Researcher: The target is a bacterial DUF4160 domain-containing protein: MPTISMFYGIIVRMYYFDNQQHSAPHIHVHYQGDSVIVQIPSGRILEGRIPSNKQKLVDAWVEIHKDELMADWELAINGESVFKIDPLK

The starting nanobody, numbered sequentially along its chain, is: EVQLVESGGGLVQPGGSLTLSCAASGFTFSSYNIAWYRQAPGKKRELVAGITSRGRAVYMDSVKGRFTISRDNAKNSVYLQMNSLRAEDTAVYYCAATEPDDLDGQYWGQGTLVTVSS

Backbone model:
């Protein structure tokens, strides 16, 4: 379960073989005990919630890095190690 | 002692081709993921293409269909074949090696300059 990016107290993770329960590409986002599952590349919330101001940062970051996120997803579902993605500045 | 040395950069006209090489030493090359990044003046560094230790390649949309990444573990080398070059491909190109499952461990080369100009 690699951490692929971290910014403004937000931790973004992508799990290996994580296409069993949610078949659509997605990431796991954590903030101070809260969590949300976000579909990529769209940014649609699949499950959970984080504070709305942090969700806006996640939405911007996903839009900026959607090519990298989709590449990492393909690697992760095949058990390949993923690449780190630059944090939102 | 770990080293990554890029080579193959130069001046090329639009539509031309270059092959970049990244030669590695001082670590178990075959077990690392290798990526090419680039940084143009005044811009942030960006991922271009990556190849995993198992040989799976990924490409950013801006280079898909034009660039090809490959690795030769017997020669401890990674290559970036760059075709149909455009002015916006002008940058310093860096290779980086990352240990699988420890994304904090990275090694970086010094970079090689690619200039695409008439």
């Amino acid at each position: 379960m690699p951490t692929i990016s971290m910014f403004y107290g937000i931790i973004v993770r992508m799990y290996y073989f994580d296409n069993q329960q949610h078949s659509a590409p997605h990431i796991h986002v954590h903030y101070q005990g809260d969590s949300v599952i976000v579909q990529i590349p769209s940014g649609r919330i699949l499950e959970g919630r984080i504070p709305s101001n942090k969700q806006k940062l996640v939405d911007a970051w996903v839009e900026i890095h959607k090519d990298e996120l989709m590449a990492d997803w393909e690697l992760a579902i095949n058990g390949e190690s993923v690449f780190k993605i630059d944090p939102l500045k | 002692e770990v080293q990554l040395v890029e080579s193959g950069g130069g001046l090329v006209q639009p539509g031309g081709s270059l092959t970049l090489s990244c030669a590695a030493s001082g670590f178990t090359f075959s077990s690392y993921n290798i990526a090419w990044y680039r940084q143009a003046p005044g811009k942030k560094r960006e991922l271009v293409a990556g190849i995993t230790s198992r040989g799976r390649a990924v490409y950013m949309d801006s280079v898909k269909g034009r660039f090809t990444i490959s690795r030769d573990n017997a020669k401890n080398s990674v290559y970036l074949q760059m075709n149909s070059l455009r002015a916006e491909d002008t940058a310093v190109y860096y290779c980086a090696a990352t240990e699988p499952d420890d994304l904090d461990g990275q090694y970086w080369g010094q970079g090689t300059l690619v200039t695409v100009s008439s």

Modeller: All structures and outcomes here are computed from models of the binding interface, not measured.

Researcher: What do G50T, I51F and D104Y do to the nanobody in the first step?

Modeller: Predicted binding is far weaker, so the start remains the running best. Originally, binder G50 and I51 in CDR2 graze target F83, and binder D104 in CDR3 grazes target K84. The variant cannot be placed reliably on the target. Added bulk may be responsible, but no single edit can be blamed.

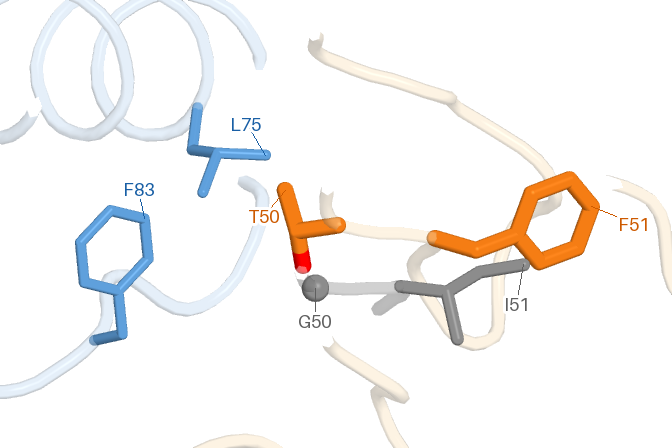
G50T and I51F near target L75 and F83, with old side chains gray, new ones orange and target residues blue. These views use one predicted model apiece and draw its polar contacts as dashes; the text goes by what most predictions agree on, which may be fewer bonds.

Researcher: What about I34M, E99D and G105N?

Modeller: This variant scores above the start and becomes the running best. Binder residue 34 in CDR1 only brushes target F83 before and after, while CDR3 positions 99 and 105 have no lasting target contact in either form. The contacts don't explain the gain or show which edit matters.

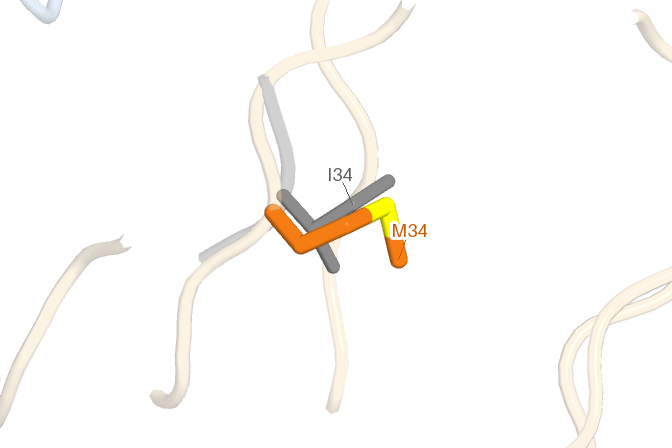
The binder edit I34M, with no target residue close enough to be drawn.

Researcher: With those carried forward, how does N33Y fare?

Modeller: It is predicted to impair binding and is dropped. Binder N33 in CDR1 hydrogen-bonds to target S81 and rests against target F83. Tyrosine lies against both and bonds to the S81 backbone, while the backbone of binder P100 gains a bond to S81. Despite these additions, the large ring may fit the site less well.

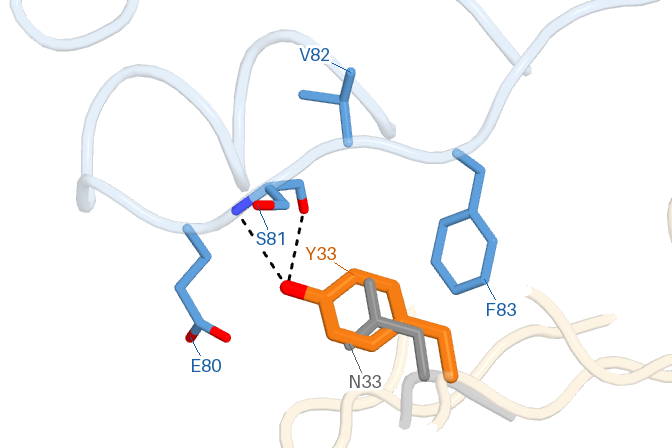
N33Y beside target E80, S81, V82 and F83.

Researcher: And L103Q, in CDR3?

Modeller: Predicted binding is greatly reduced, so leucine stays. Binder L103 lies against target K84, whereas the glutamine variant has no dependable bound arrangement. Lysine has a long hydrocarbon stretch below its charged tip, which probably suits a nonpolar neighbour better than an amide.

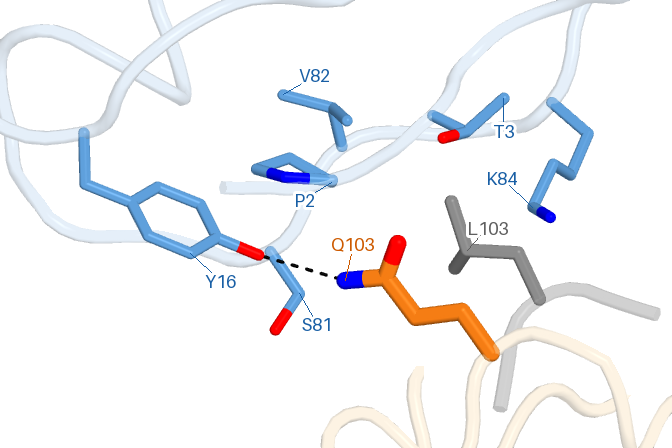
L103Q among target residues including S81, V82 and K84.

Researcher: What happens with I51A?

Modeller: It scores below the running best and is set aside. Binder I51 makes only glancing contact with target F83, and alanine makes none that persists. With so little contact at stake, isoleucine may matter more for supporting the shape of CDR2.

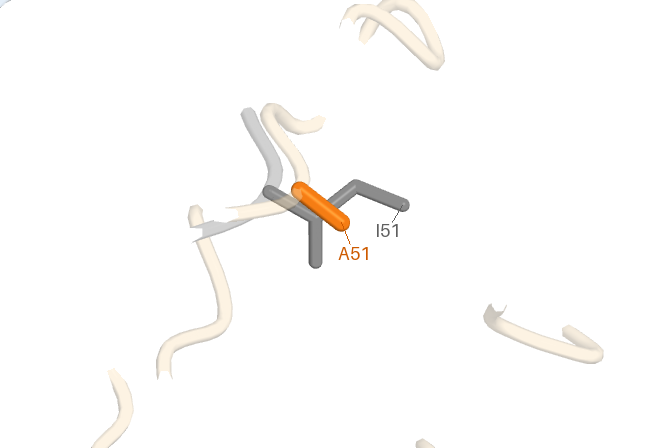
The binder edit I51A, with no target residue near enough to show.

Researcher: How does N33L compare?

Modeller: Predicted binding is essentially unchanged, and the running best keeps N33. Leucine gives up the hydrogen bond to target S81 but sits against S81 and F83. That bond therefore seems replaceable when the new side chain fits.

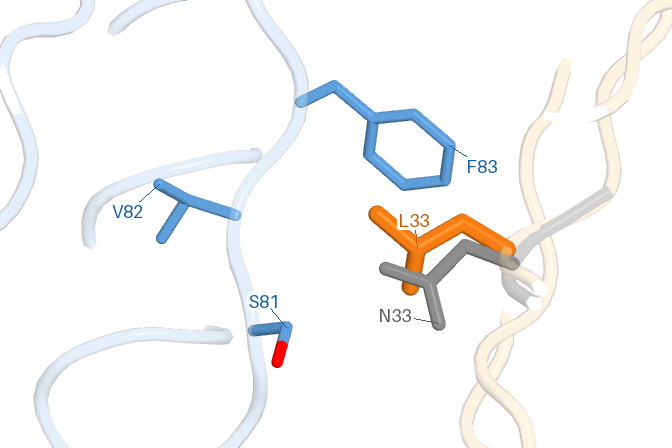
N33L next to target S81, V82 and F83.

Researcher: What does R54Y do in CDR2?

Modeller: It is predicted to be harmful, so arginine stays. Both side chains lean on target E80, but tyrosine has no positive charge. Losing the attraction to that acidic residue is a plausible cost.

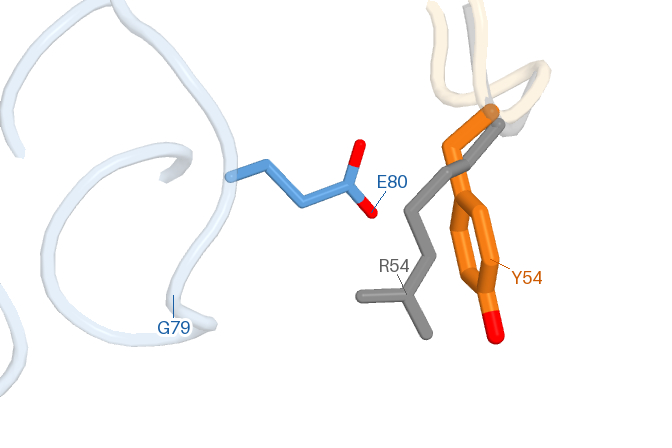
R54Y alongside target G79 and E80.

Researcher: And R54K?

Modeller: That edit is predicted to be harmless, though it doesn't displace the running best. Lysine keeps the contact with target E80. Elsewhere, binder L103 picks up target V82, and binder V58 loses target F83. Taken with the tyrosine result, this suggests that positive charge matters at position 54.

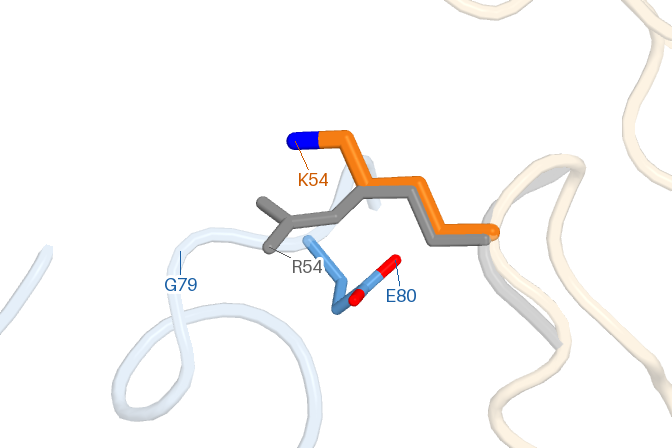
R54K alongside target G79 and E80.

Researcher: What is the effect of V58W?

Modeller: It scores far below the running best and is discarded. Binder V58 in CDR2 nestles against target A71 and L75, both helical residues, and loop residue F83. With tryptophan, no convincing complex emerges. The patch is hydrophobic, but probably too cramped for a double ring.

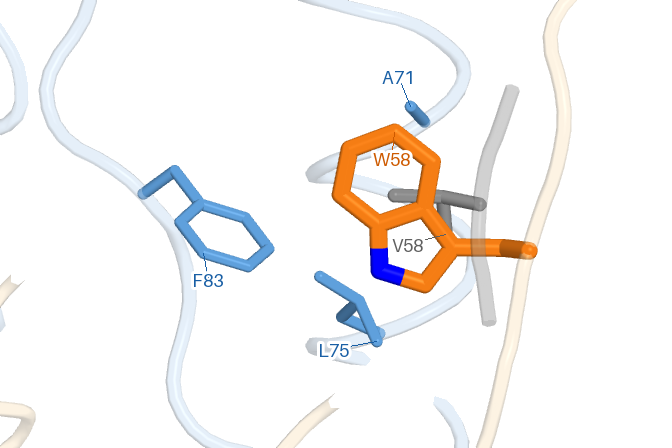
V58W with target A71, L75 and F83.

Researcher: How does R56Y turn out?

Modeller: Predicted binding is stronger, making this the running best. Arginine at this CDR2 position lies against target L75, N78 and E80. Tyrosine keeps those contacts, reaches target E74, and hydrogen-bonds to E74 and N78. Binder R54 also gains a bond to the backbone of target G79, although binder T52 and V58 lose their packing against L75 and F83, respectively. A ring with a polar tip seems well matched to a leucine surrounded by polar side chains.

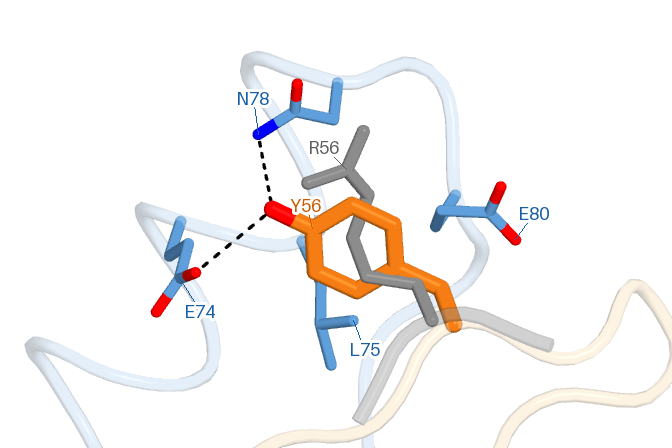
R56Y with target E74, L75, N78 and E80.

Researcher: From there, what does Y56S do?

Modeller: Predicted binding is reduced, so Y56 is retained. Serine hydrogen-bonds to target E80 but loses tyrosine's packing and its bonds to target E74 and N78. The bond from binder R54 to target G79 goes too. Binder T52 now meets target L75 and F83, and binder V58 regains F83, but these apparently cannot make up for the tyrosine.

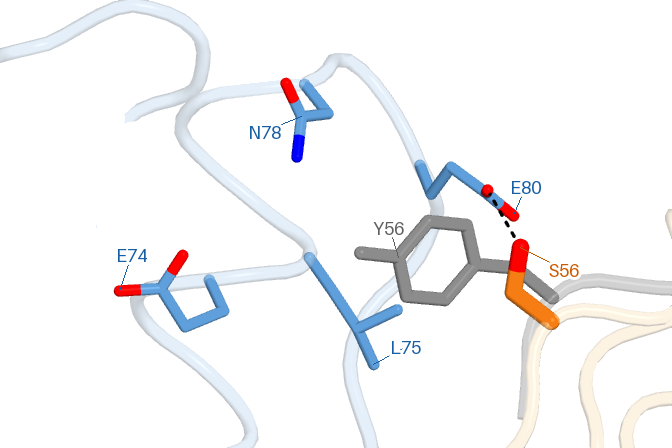
Y56S with target E74, L75, N78 and E80.

Researcher: What about N33I?

Modeller: It scores below the running best, and N33 stays. Isoleucine touches target S81 and F83 without asparagine's hydrogen bond, and binder R54 loses its bond to target G79. Since leucine is tolerated, isoleucine's branch near the backbone may be awkward, although the two edits are made on different backgrounds.

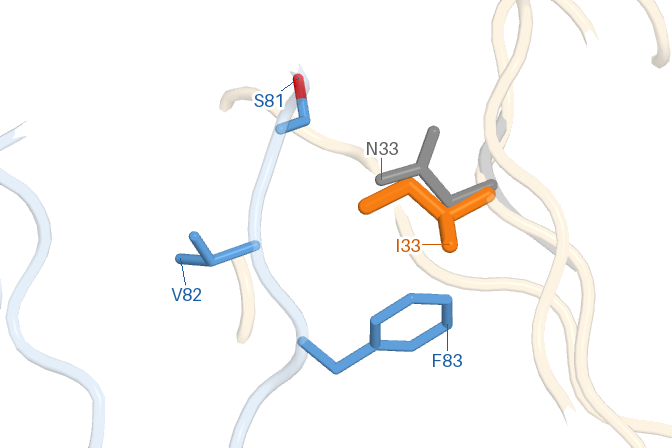
N33I next to target S81, V82 and F83.

Researcher: How does G50D fare?

Modeller: It is predicted to improve binding and joins the running best. Glycine scarcely reaches target F83, while aspartate sits against it. Binder L47 also gains F83 and binder V58 gains target E74, as binder N33 and A35 lose F83. Aspartate is an unusual partner for a phenyl ring, so the benefit may come from filling space and rearranging the packing more than from charge.

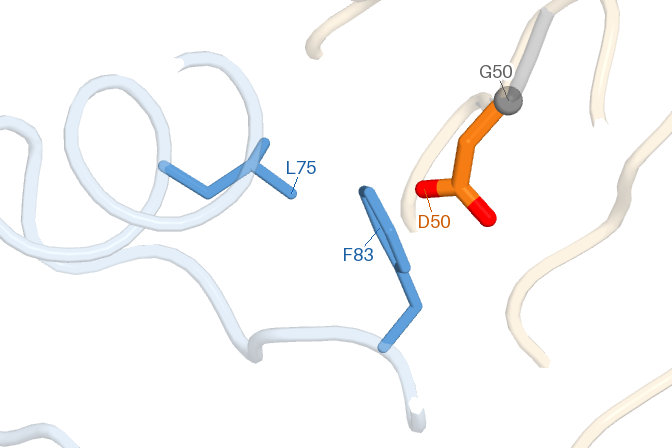
G50D near target L75 and F83.

Researcher: With D50 in place, what does R54N do?

Modeller: Predicted binding is much weaker, so R54 remains. In the running best, this arginine lies along target E80, forms a salt bridge with it, and bonds to the backbone of target G79. The asparagine variant has no reliable placement. It is shorter and neutral, which fits the idea that this position needs reach and positive charge.

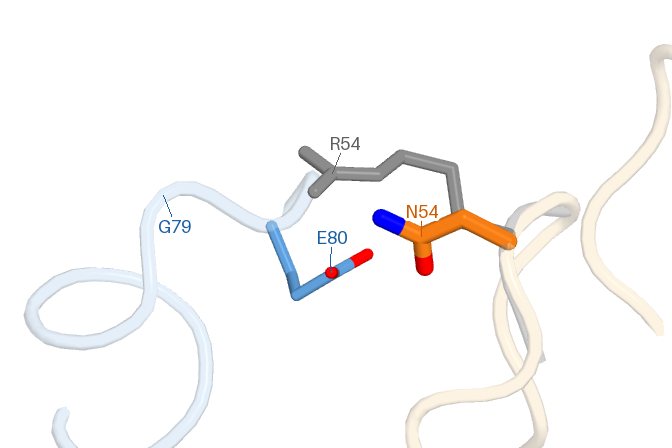
R54N, laid onto the earlier design's pose, beside target G79 and E80.

Researcher: What about R54Y, Y56K and V58R together?

Modeller: They are predicted to be very harmful, and none is kept. The original residues cover target A71, E74, L75, N78, G79 and E80, whereas the variant's position on the target is uncertain. R54Y is unfavorable alone in an earlier step, Y56K removes the ring, and V58R puts a long, charged side chain at a compact, largely nonpolar site. Their shares cannot be separated.

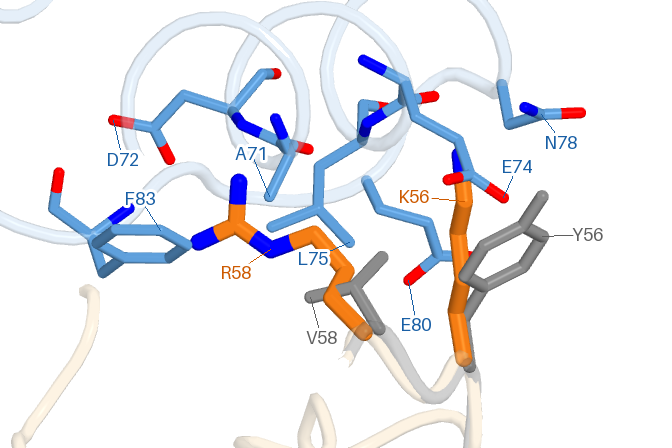
Y56K and V58R, laid onto the earlier design's pose, with target residues including A71, E74, L75, N78 and E80.

Researcher: And D50G, Y56K and T98P?

Modeller: This combination scores far below the running best, which stands. It removes the binder side chain at 50 that meets target F83, and the tyrosine that bonds to target E74 and N78. Binder T98 has no stable target contact, though proline could reshape CDR3. No trustworthy complex is predicted, and the cause cannot be pinned on one edit.

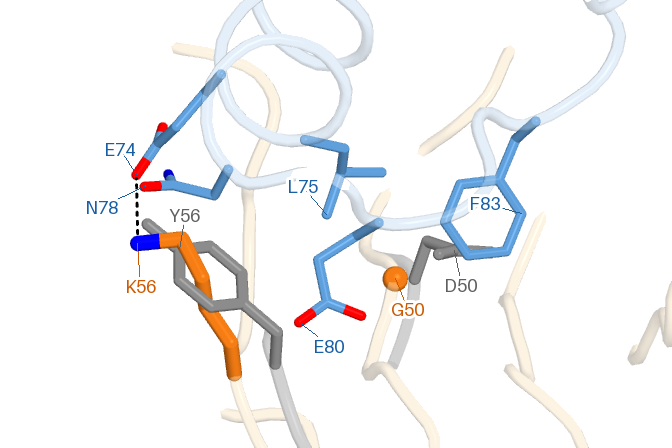
Y56K and D50G with target E74, L75, N78, E80 and F83.

Researcher: What comes of D50G, Y56L and V58I?

Modeller: Predicted binding is sharply reduced, and the edits are dropped. Binder L56 touches target L75 and E80 but lacks tyrosine's contacts with E74 and N78. Binder I58 keeps target A71 and L75 and trades E74 for F83. G50 only skims F83, which loses binder L47 and regains binder N33 and A35, while binder T52 returns to L75. The missing hydrogen bonds and aspartate packing probably contribute, but this step isolates neither.

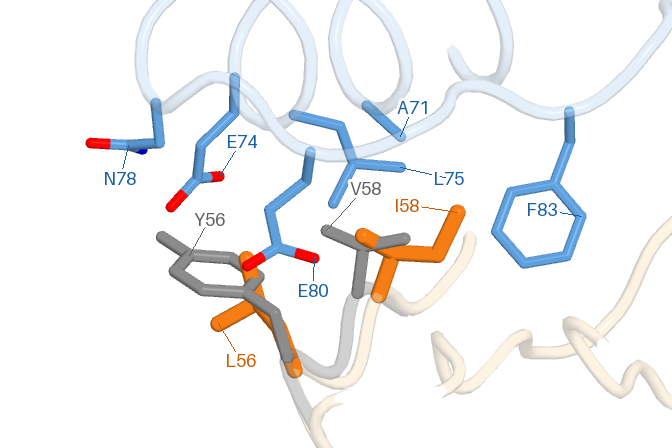
Y56L and V58I with target A71, E74, L75, N78, E80 and F83.

Researcher: Which design ranks highest overall?

Modeller: The one carrying I34M, G50D, R56Y, E99D and G105N. It scores far above the start, and its interface is predicted with confidence: EVQLVESGGGLVQPGGSLTLSCAASGFTFSSYNMAWYRQAPGKKRELVADITSRGYAVYMDSVKGRFTISRDNAKNSVYLQMNSLRAEDTAVYYCAATDPDDLDNQYWGQGTLVTVSS

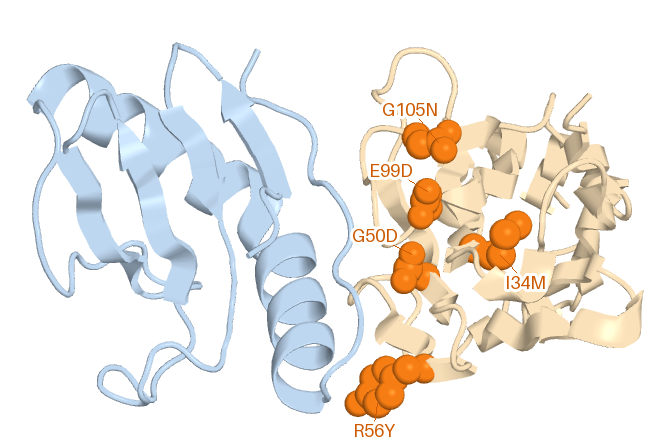
The whole final complex, with the target pale blue, the binder pale orange and side chains that differ from the start as orange spheres.

Researcher: What does this target want from a binder?

Modeller: The predictions favor an interface centred on CDR2. Binder position 54 does best with a long, positive side chain beside target E80. Position 56 favors tyrosine, covering target L75 and hydrogen-bonding to E74 and N78. Position 58 suits a compact valine against target A71 and L75, and position 50 prefers aspartate to glycine against target F83.

Around that core, they favor keeping binder I51, leucine at 103 against target V82 and K84, and asparagine at 33 beside target S81, with leucine tolerated there in an earlier background. I34M, E99D and G105N are supported only as a group.

They argue against neutral replacements at binder position 54, serine in place of Y56, tryptophan at 58, alanine at 51, glutamine at 103, and tyrosine or isoleucine at 33.